# Mutating a minibinder against ribosomal protein bL27

Target, bacterial large ribosomal subunit protein bL27: MAHKKAGGSSRLGRDSESKRLGVKLNHGEQAKTGAIIIRQRGTKYHPGKNVERGKDDTLYALTEGLVAFTTKKMLKFNNRLKSTKFVNVIEFTPVKTGVSSDK

Starting binder, 68 residues: PEDEEVERGIALMSEDNKILLAEFLRKLRMLLRSMGLAEDSREFMRSYRRVKATLVREQREEEEAANQ

The predicted pose of the binder on its target:
């Protein structure tokens, strides 16, 4: 039985600008130290723990770990609550270093 | 005591953060299993609980800072 792609795509119309900007590492994905998590123009996402914002507002992982998105509500100058997104890296090493030498 | 504190922190989370936490934890379990850890092993449980507690604690701290 041959595998066959269905004709037509269910999605149309992609902005070419989105190819450069966007989330590069999504929620729950692993990051290496220095990895780019989000490329953005402005601070749609804010840096949290173990994340640094570069000159162009790119968010980088400061350590190896897992990407975790969180939100918090912040008052805007219009006295409106706005959900603001933060990006964190939770330290986590995929390879165990089980050194049991106590003495 | 740590598990109880974590569960209290989750109960205080916004609905958006509860949804994000659930998705994160599902992905964390999948990752640990891909590393060869059985879900009932000590190493799985320890890693899972540690990361969960860290995320819950940091989310609470960030929400407190935003309210100031």
């Amino acid at each position: 039985m041959a595998h066959k792609k269905a004709g037509g795509s269910s999605r149309l119309g992609r902005d070419s600008e989105s190819k450069r900007l966007g989330v590069k590492l999504n929620h729950g994905e692993q990051a290496k130290t220095g990895a780019i998590i989000i490329r953005q123009r402005g601070t749609k996402y804010h840096p949290g723990k173990n994340v640094e914002r570069g000159k162009d507002d790119t968010l980088y992982a400061l350590t190896e770990g897992l990407v975790a998105f969180t939100t918090k509500k912040m008052l805007k100058f219009n006295n409106r609550l706005k959900s603001t997104k933060f990006v964190n890296v939770i330290e986590f090493t995929p390879v165990k270093t089980g050194v049991s030498s106590d003495k | 005591p740590e598990d109880e504190e974590v569960e209290r922190g989750i109960a205080l989370m916004s609905e958006d953060n509860k949804i994000l936490l659930a998705e994160f934890l599902r992905k964390l379990r999948m990752l640990l299993r891909s590393m060869g850890l059985a879900e009932d092993s000590r190493e799985f449980m320890r890693s899972y609980r540690r990361v969960k507690a860290t995320l819950v604690r940091e989310q609470r701290e960030e929400e407190e800072a935003a309210n100031q």

The site lay mostly on the target's strands. Binder helices 2 and 3 covered its hydrophobic residues L66, A68, I90 and F92 and its polar residues H27, K49, T70, T71 and K72.

All structures, gains, losses and ties were computed, not measured. Each mutant was compared with the baseline, the best design so far, and only improvements were carried forward.

## 1. E43N

The affinity prediction for E43N was a steep decline from the baseline. Binder E43, in helix 3, had no consistent target contact, yet the mutant could not be placed reliably. The contacts did not explain the loss.

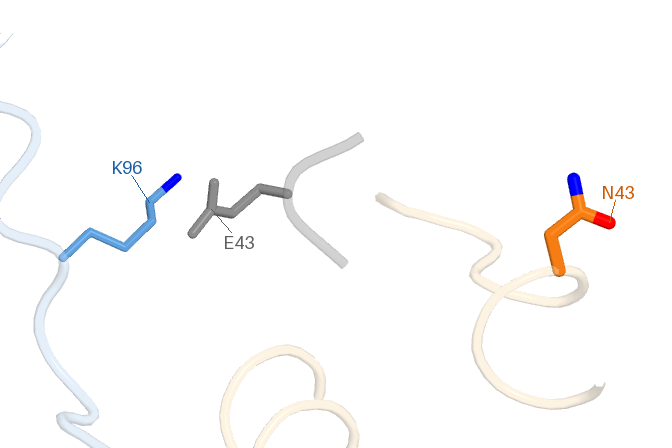
E43N overlaid on the baseline pose near target K96, with the old side chain gray, the new one orange and the target blue. Throughout, dashed lines are the polar contacts of just the one model drawn; the text goes by what most predictions agree on, which may be fewer bonds.

## 2. L20T/V51F

Predicted binding after L20T/V51F was far worse than the baseline's. Binder L20 had rested against target H27 and T70, while V51 grazed target I90 and F92. No dependable complex emerged. Threonine may have covered too little surface, or phenylalanine may have crowded the interface.

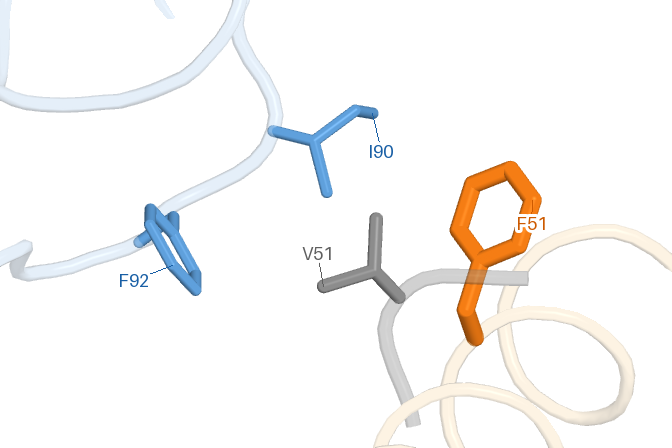
V51F overlaid on the baseline pose, with target I90 and F92.

## 3. T54S

Computed affinity after T54S was essentially unchanged. Binder T54, in helix 3, had packed against target I90, which serine only brushed. Threonine's extra methyl group apparently contributed little, and the baseline stood.

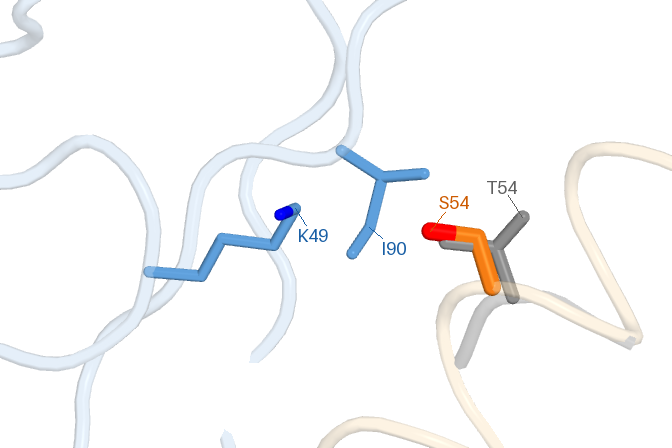
T54S with target K49 and I90.

## 4. N17L

With N17L, modelled binding deteriorated sharply. Binder N17, in helix 2, had hydrogen-bonded to both the backbone and side chain of target T71. Leucine's side chain can form neither bond, which probably explained the mutant's uncertain placement.

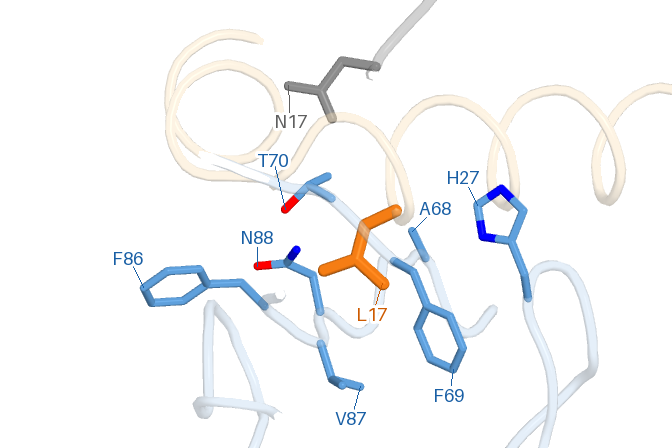
N17L overlaid on the baseline pose, with target residues including F69 and T70.

## 5. F24Q

The affinity estimate for F24Q fell far below the baseline. Binder F24, in helix 2, had lain across target H27, G28, L66 and A68. Glutamine gave no clear binding mode, suggesting that a polar amide could not replace the ring's broad nonpolar face.

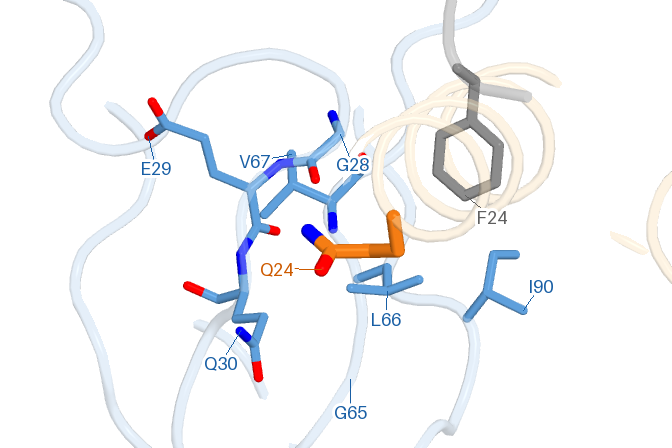
F24Q overlaid on the baseline pose, with target residues including G28 and L66.

## 6. K27L

Binding after K27L was predicted to be much weaker than the baseline's. Binder K27 had hydrogen-bonded to the backbone of target H27 and leaned on target G28. The mutant's position was unresolved, plausibly because leucine lacks lysine's reach and donor group.

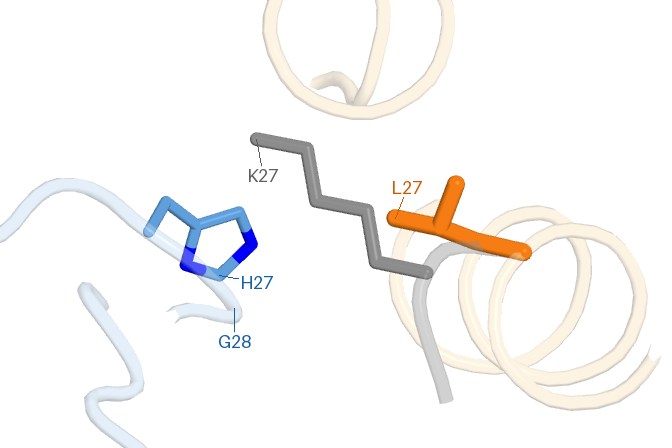
K27L overlaid on the baseline pose, with target H27 and G28.

## 7. E23A/E62R

Expected affinity after E23A/E62R was greatly reduced. Binder E23 had only skimmed target H27, while E62 lay against target K72 and bonded to it through its own backbone. No reliable complex was found. Arginine may have repelled that lysine, but its effect was not isolated.

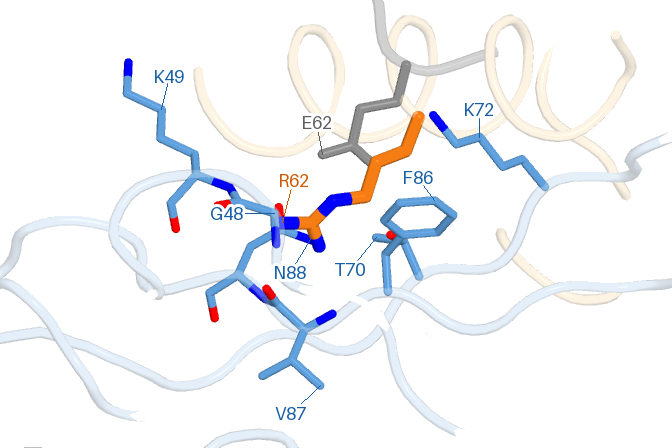
E62R overlaid on the baseline pose, with target residues including K49 and K72.

## 8. L20R/T54I

With L20R/T54I, computed binding dropped steeply. Binder L20 had contacted target H27 and T70, and T54 had met target I90. The mutant's placement was doubtful. A charge at 20, extra bulk at 54, or both could have disrupted the packing.

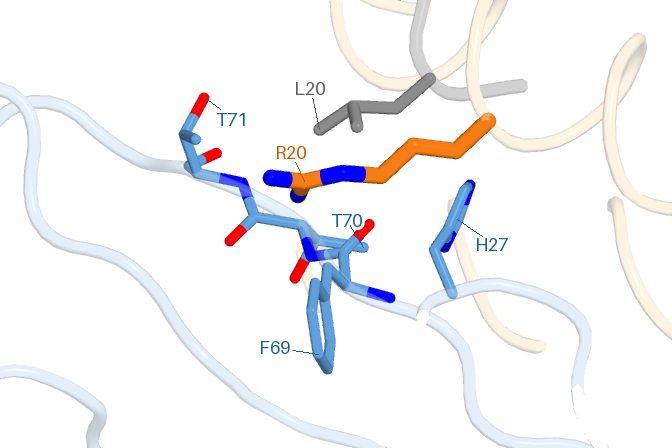
L20R overlaid on the baseline pose, with target H27, F69, T70 and T71.

## 9. Q59M

The affinity prediction for Q59M was an improvement over the baseline. Binder Q59, in helix 3, had both packed against and hydrogen-bonded to target T70. Methionine kept only the packing. Its flexible nonpolar chain may have suited the threonine methyl group and cost less to bury than an amide. This mutant became the baseline.

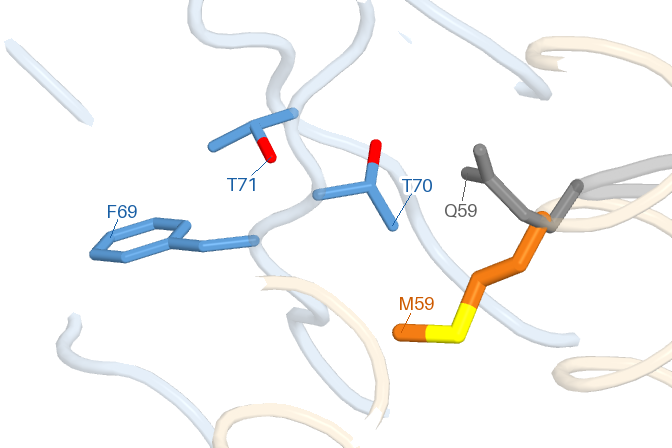
Q59M with target F69, T70 and T71.

## 10. M30R/F44Y

Modelled binding after M30R/F44Y was on par with the baseline. Neither binder position, 30 in helix 2 or 44 in helix 3, engaged the target consistently before or after, which fitted the tolerance for more polar residues. Neither mutation was kept.

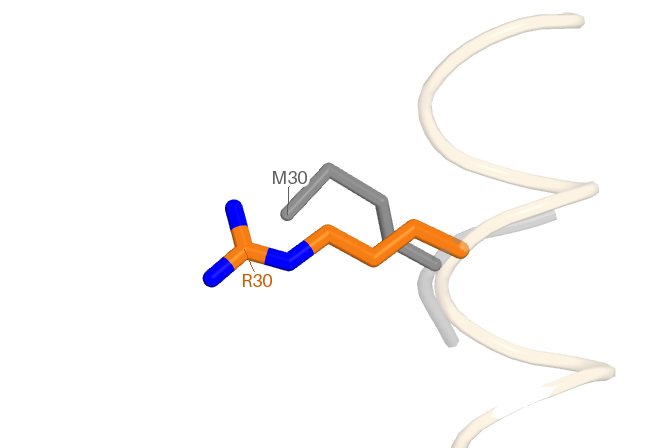
M30R, with no target residue near enough to draw.

## 11. E2S/T54S

Predicted affinity after E2S/T54S improved. Binder position 2, in a loop, made no lasting target contact either way, and S54 again loosened the contact with target I90. The contacts did not explain the gain. T54S alone had been neutral, but before Q59M, so neither mutation could take sole credit. Both joined the baseline.

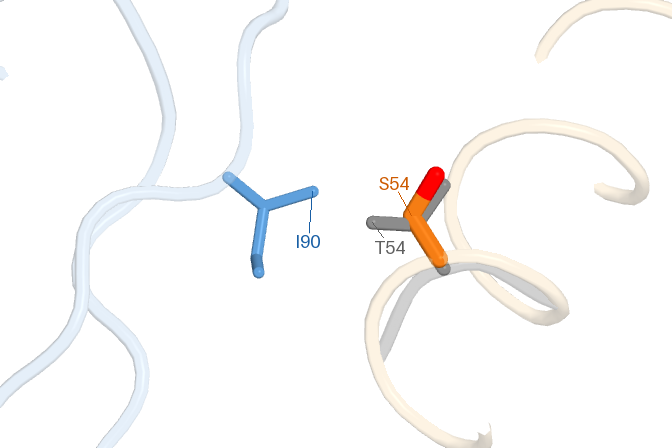
T54S with target I90.

## 12. R50E

With R50E, computed binding held steady. Binder R50, in helix 3, had hydrogen-bonded to the backbone of target E91, whereas glutamate made no persistent contact. That bond therefore seemed dispensable, though the baseline retained R50.

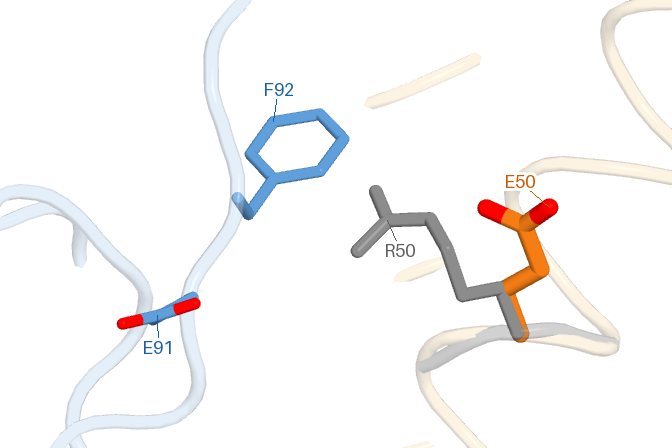
R50E with target E91 and F92.

## 13. N17K/L32S

The affinity estimate for N17K/L32S showed a large decline. Binder N17 had bonded to target T71, and L32 had rested on target F92. No convincing complex remained. Lysine cannot mimic an amide's donor and acceptor pairing, and serine offers an aromatic ring little surface, so either could have been responsible.

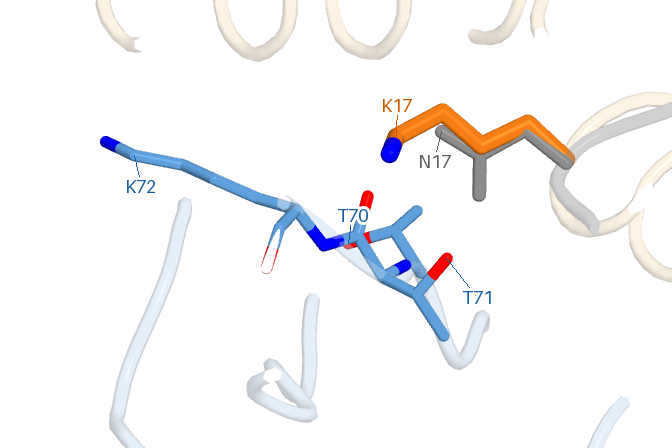
N17K overlaid on the baseline pose, with target T70, T71 and K72.

## 14. S34K/V51E

Binding after S34K/V51E was expected to be far poorer than the baseline's. Binder S34 had no regular partner, while V51 lightly touched target L66, I90, E91 and F92. The mutant had no clear placement. Glutamate may have been unwelcome among hydrophobic residues and another acid, although S34K could have contributed.

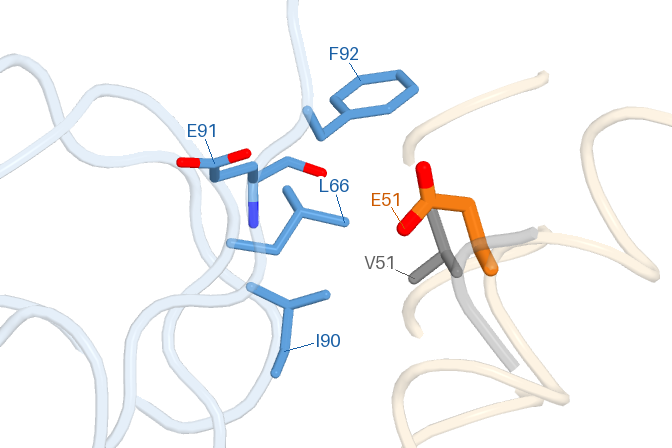
V51E overlaid on the baseline pose, with target L66, I90, E91 and F92.

## 15. S34V/E62N

Modelled affinity after S34V/E62N was much reduced. In this baseline, binder E62 hydrogen-bonded to target T70. Asparagine did too, and binder position 34 still lacked a partner, so the contacts left the drop unexplained. Losing negative charge near target K72, or putting a β-branched valine in helix 2, might have mattered.

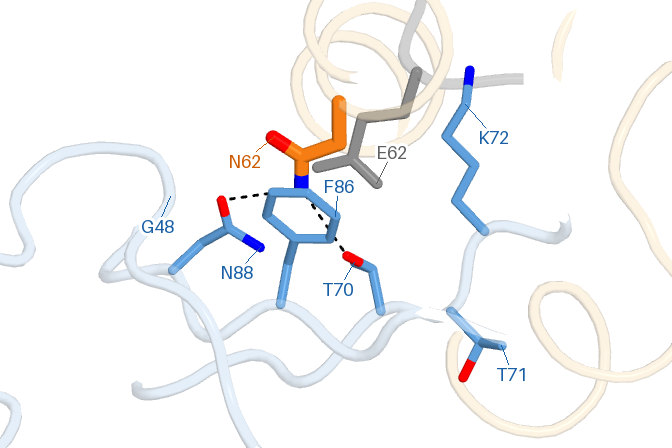
E62N with target residues including T70 and K72.

## 16. E23Y

With E23Y, predicted binding deteriorated severely. Binder E23, in helix 2, packed against target H27 in this baseline. Tyrosine left the complex uncertain, perhaps because the ring was too bulky or the acid had suited the histidine.

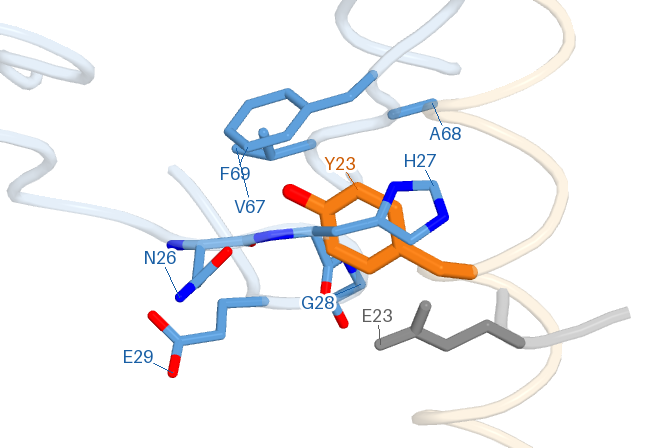
E23Y overlaid on the baseline pose, with target residues including H27 and G28.

## 17. E43L/L55A

The affinity prediction for E43L/L55A lay far below the baseline. Binder E43 had grazed target V95, and L55 had covered target A68 and I90. The mutant could not be positioned with confidence. Alanine probably left a hydrophobic gap, but replacing E43 alone had already been costly, so the cause stayed open.

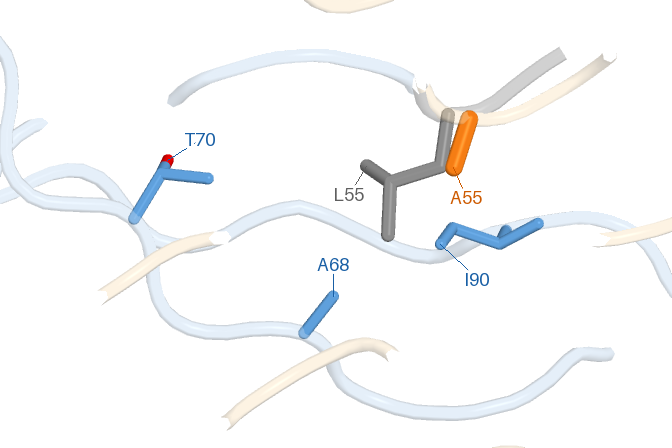
L55A with target A68, T70 and I90.

## 18. F24S

Computed binding after F24S was far worse than the baseline's. The binder adopted a different pose: where F24 had covered target H27, G28, L66 and A68, S24 met target P94 and hydrogen-bonded to the backbone of target V95. The ring appeared to anchor the original arrangement.

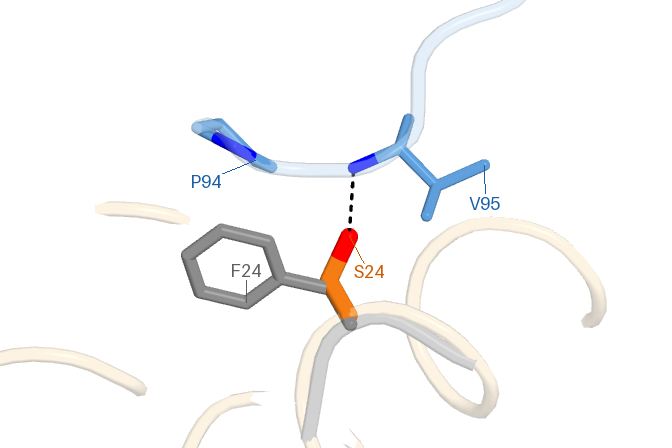
F24S with target P94 and V95, the old binder overlaid on the new pose.

## 19. F24V/E58D

Expected affinity after F24V/E58D was sharply reduced. The binder lost its ring at 24 and shortened the acid at 58, which had formed a salt bridge with target K49. No trustworthy pose resulted. The other F24 mutants suggested that losing the ring sufficed, leaving the effect of E58D unknown.

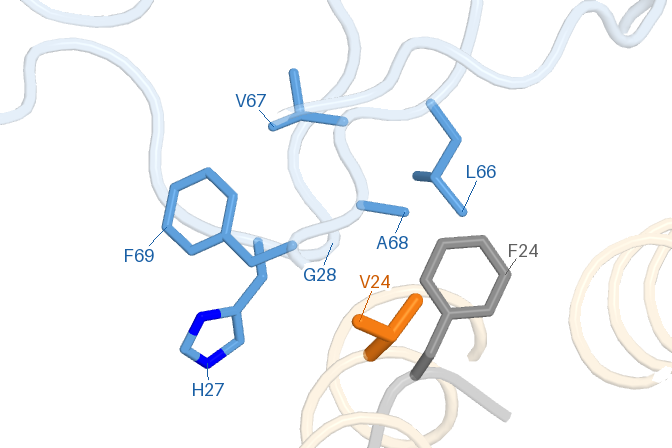
F24V with target residues including H27, G28, L66 and A68.

## The best design and what the target favored

The best design carried E2S/T54S/Q59M and was predicted to bind far better than the start, with a confidently modelled interface.

Final sequence: PSDEEVERGIALMSEDNKILLAEFLRKLRMLLRSMGLAEDSREFMRSYRRVKASLVREMREEEEAANQ

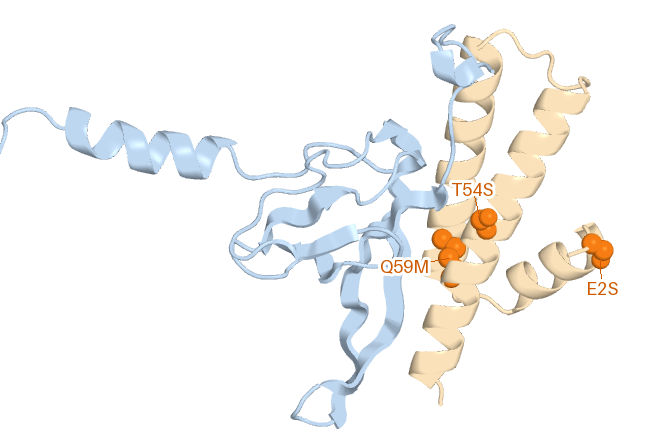
The final complex, with the target pale blue, the binder pale orange and side chains differing from the start as orange spheres.

On binder helix 2, the predictions favored an amide at 17 for target T71, glutamate at 23 and lysine at 27 for target H27, and phenylalanine at 24 across target H27, G28, L66 and A68. On helix 3, they preferred methionine to glutamine at 59, against target T70.

Less direct evidence, from paired mutations, favored binder leucines at 20, 32 and 55, a small nonpolar residue at 51 and glutamate at 62. Binder L31 and M35 also covered target F92, and binder E58 paired with target K49, though none was tested alone. Binder positions 2, 30, 44 and 50 tolerated the substitutions tried, and 54 accepted serine.

The predictions argued against removing the binder's ring at 24, trading its hydrogen-bonding side chains at 17 or 27 for leucine, or putting charge into its hydrophobic contacts. They also favored keeping binder E43, despite how little it touched the target.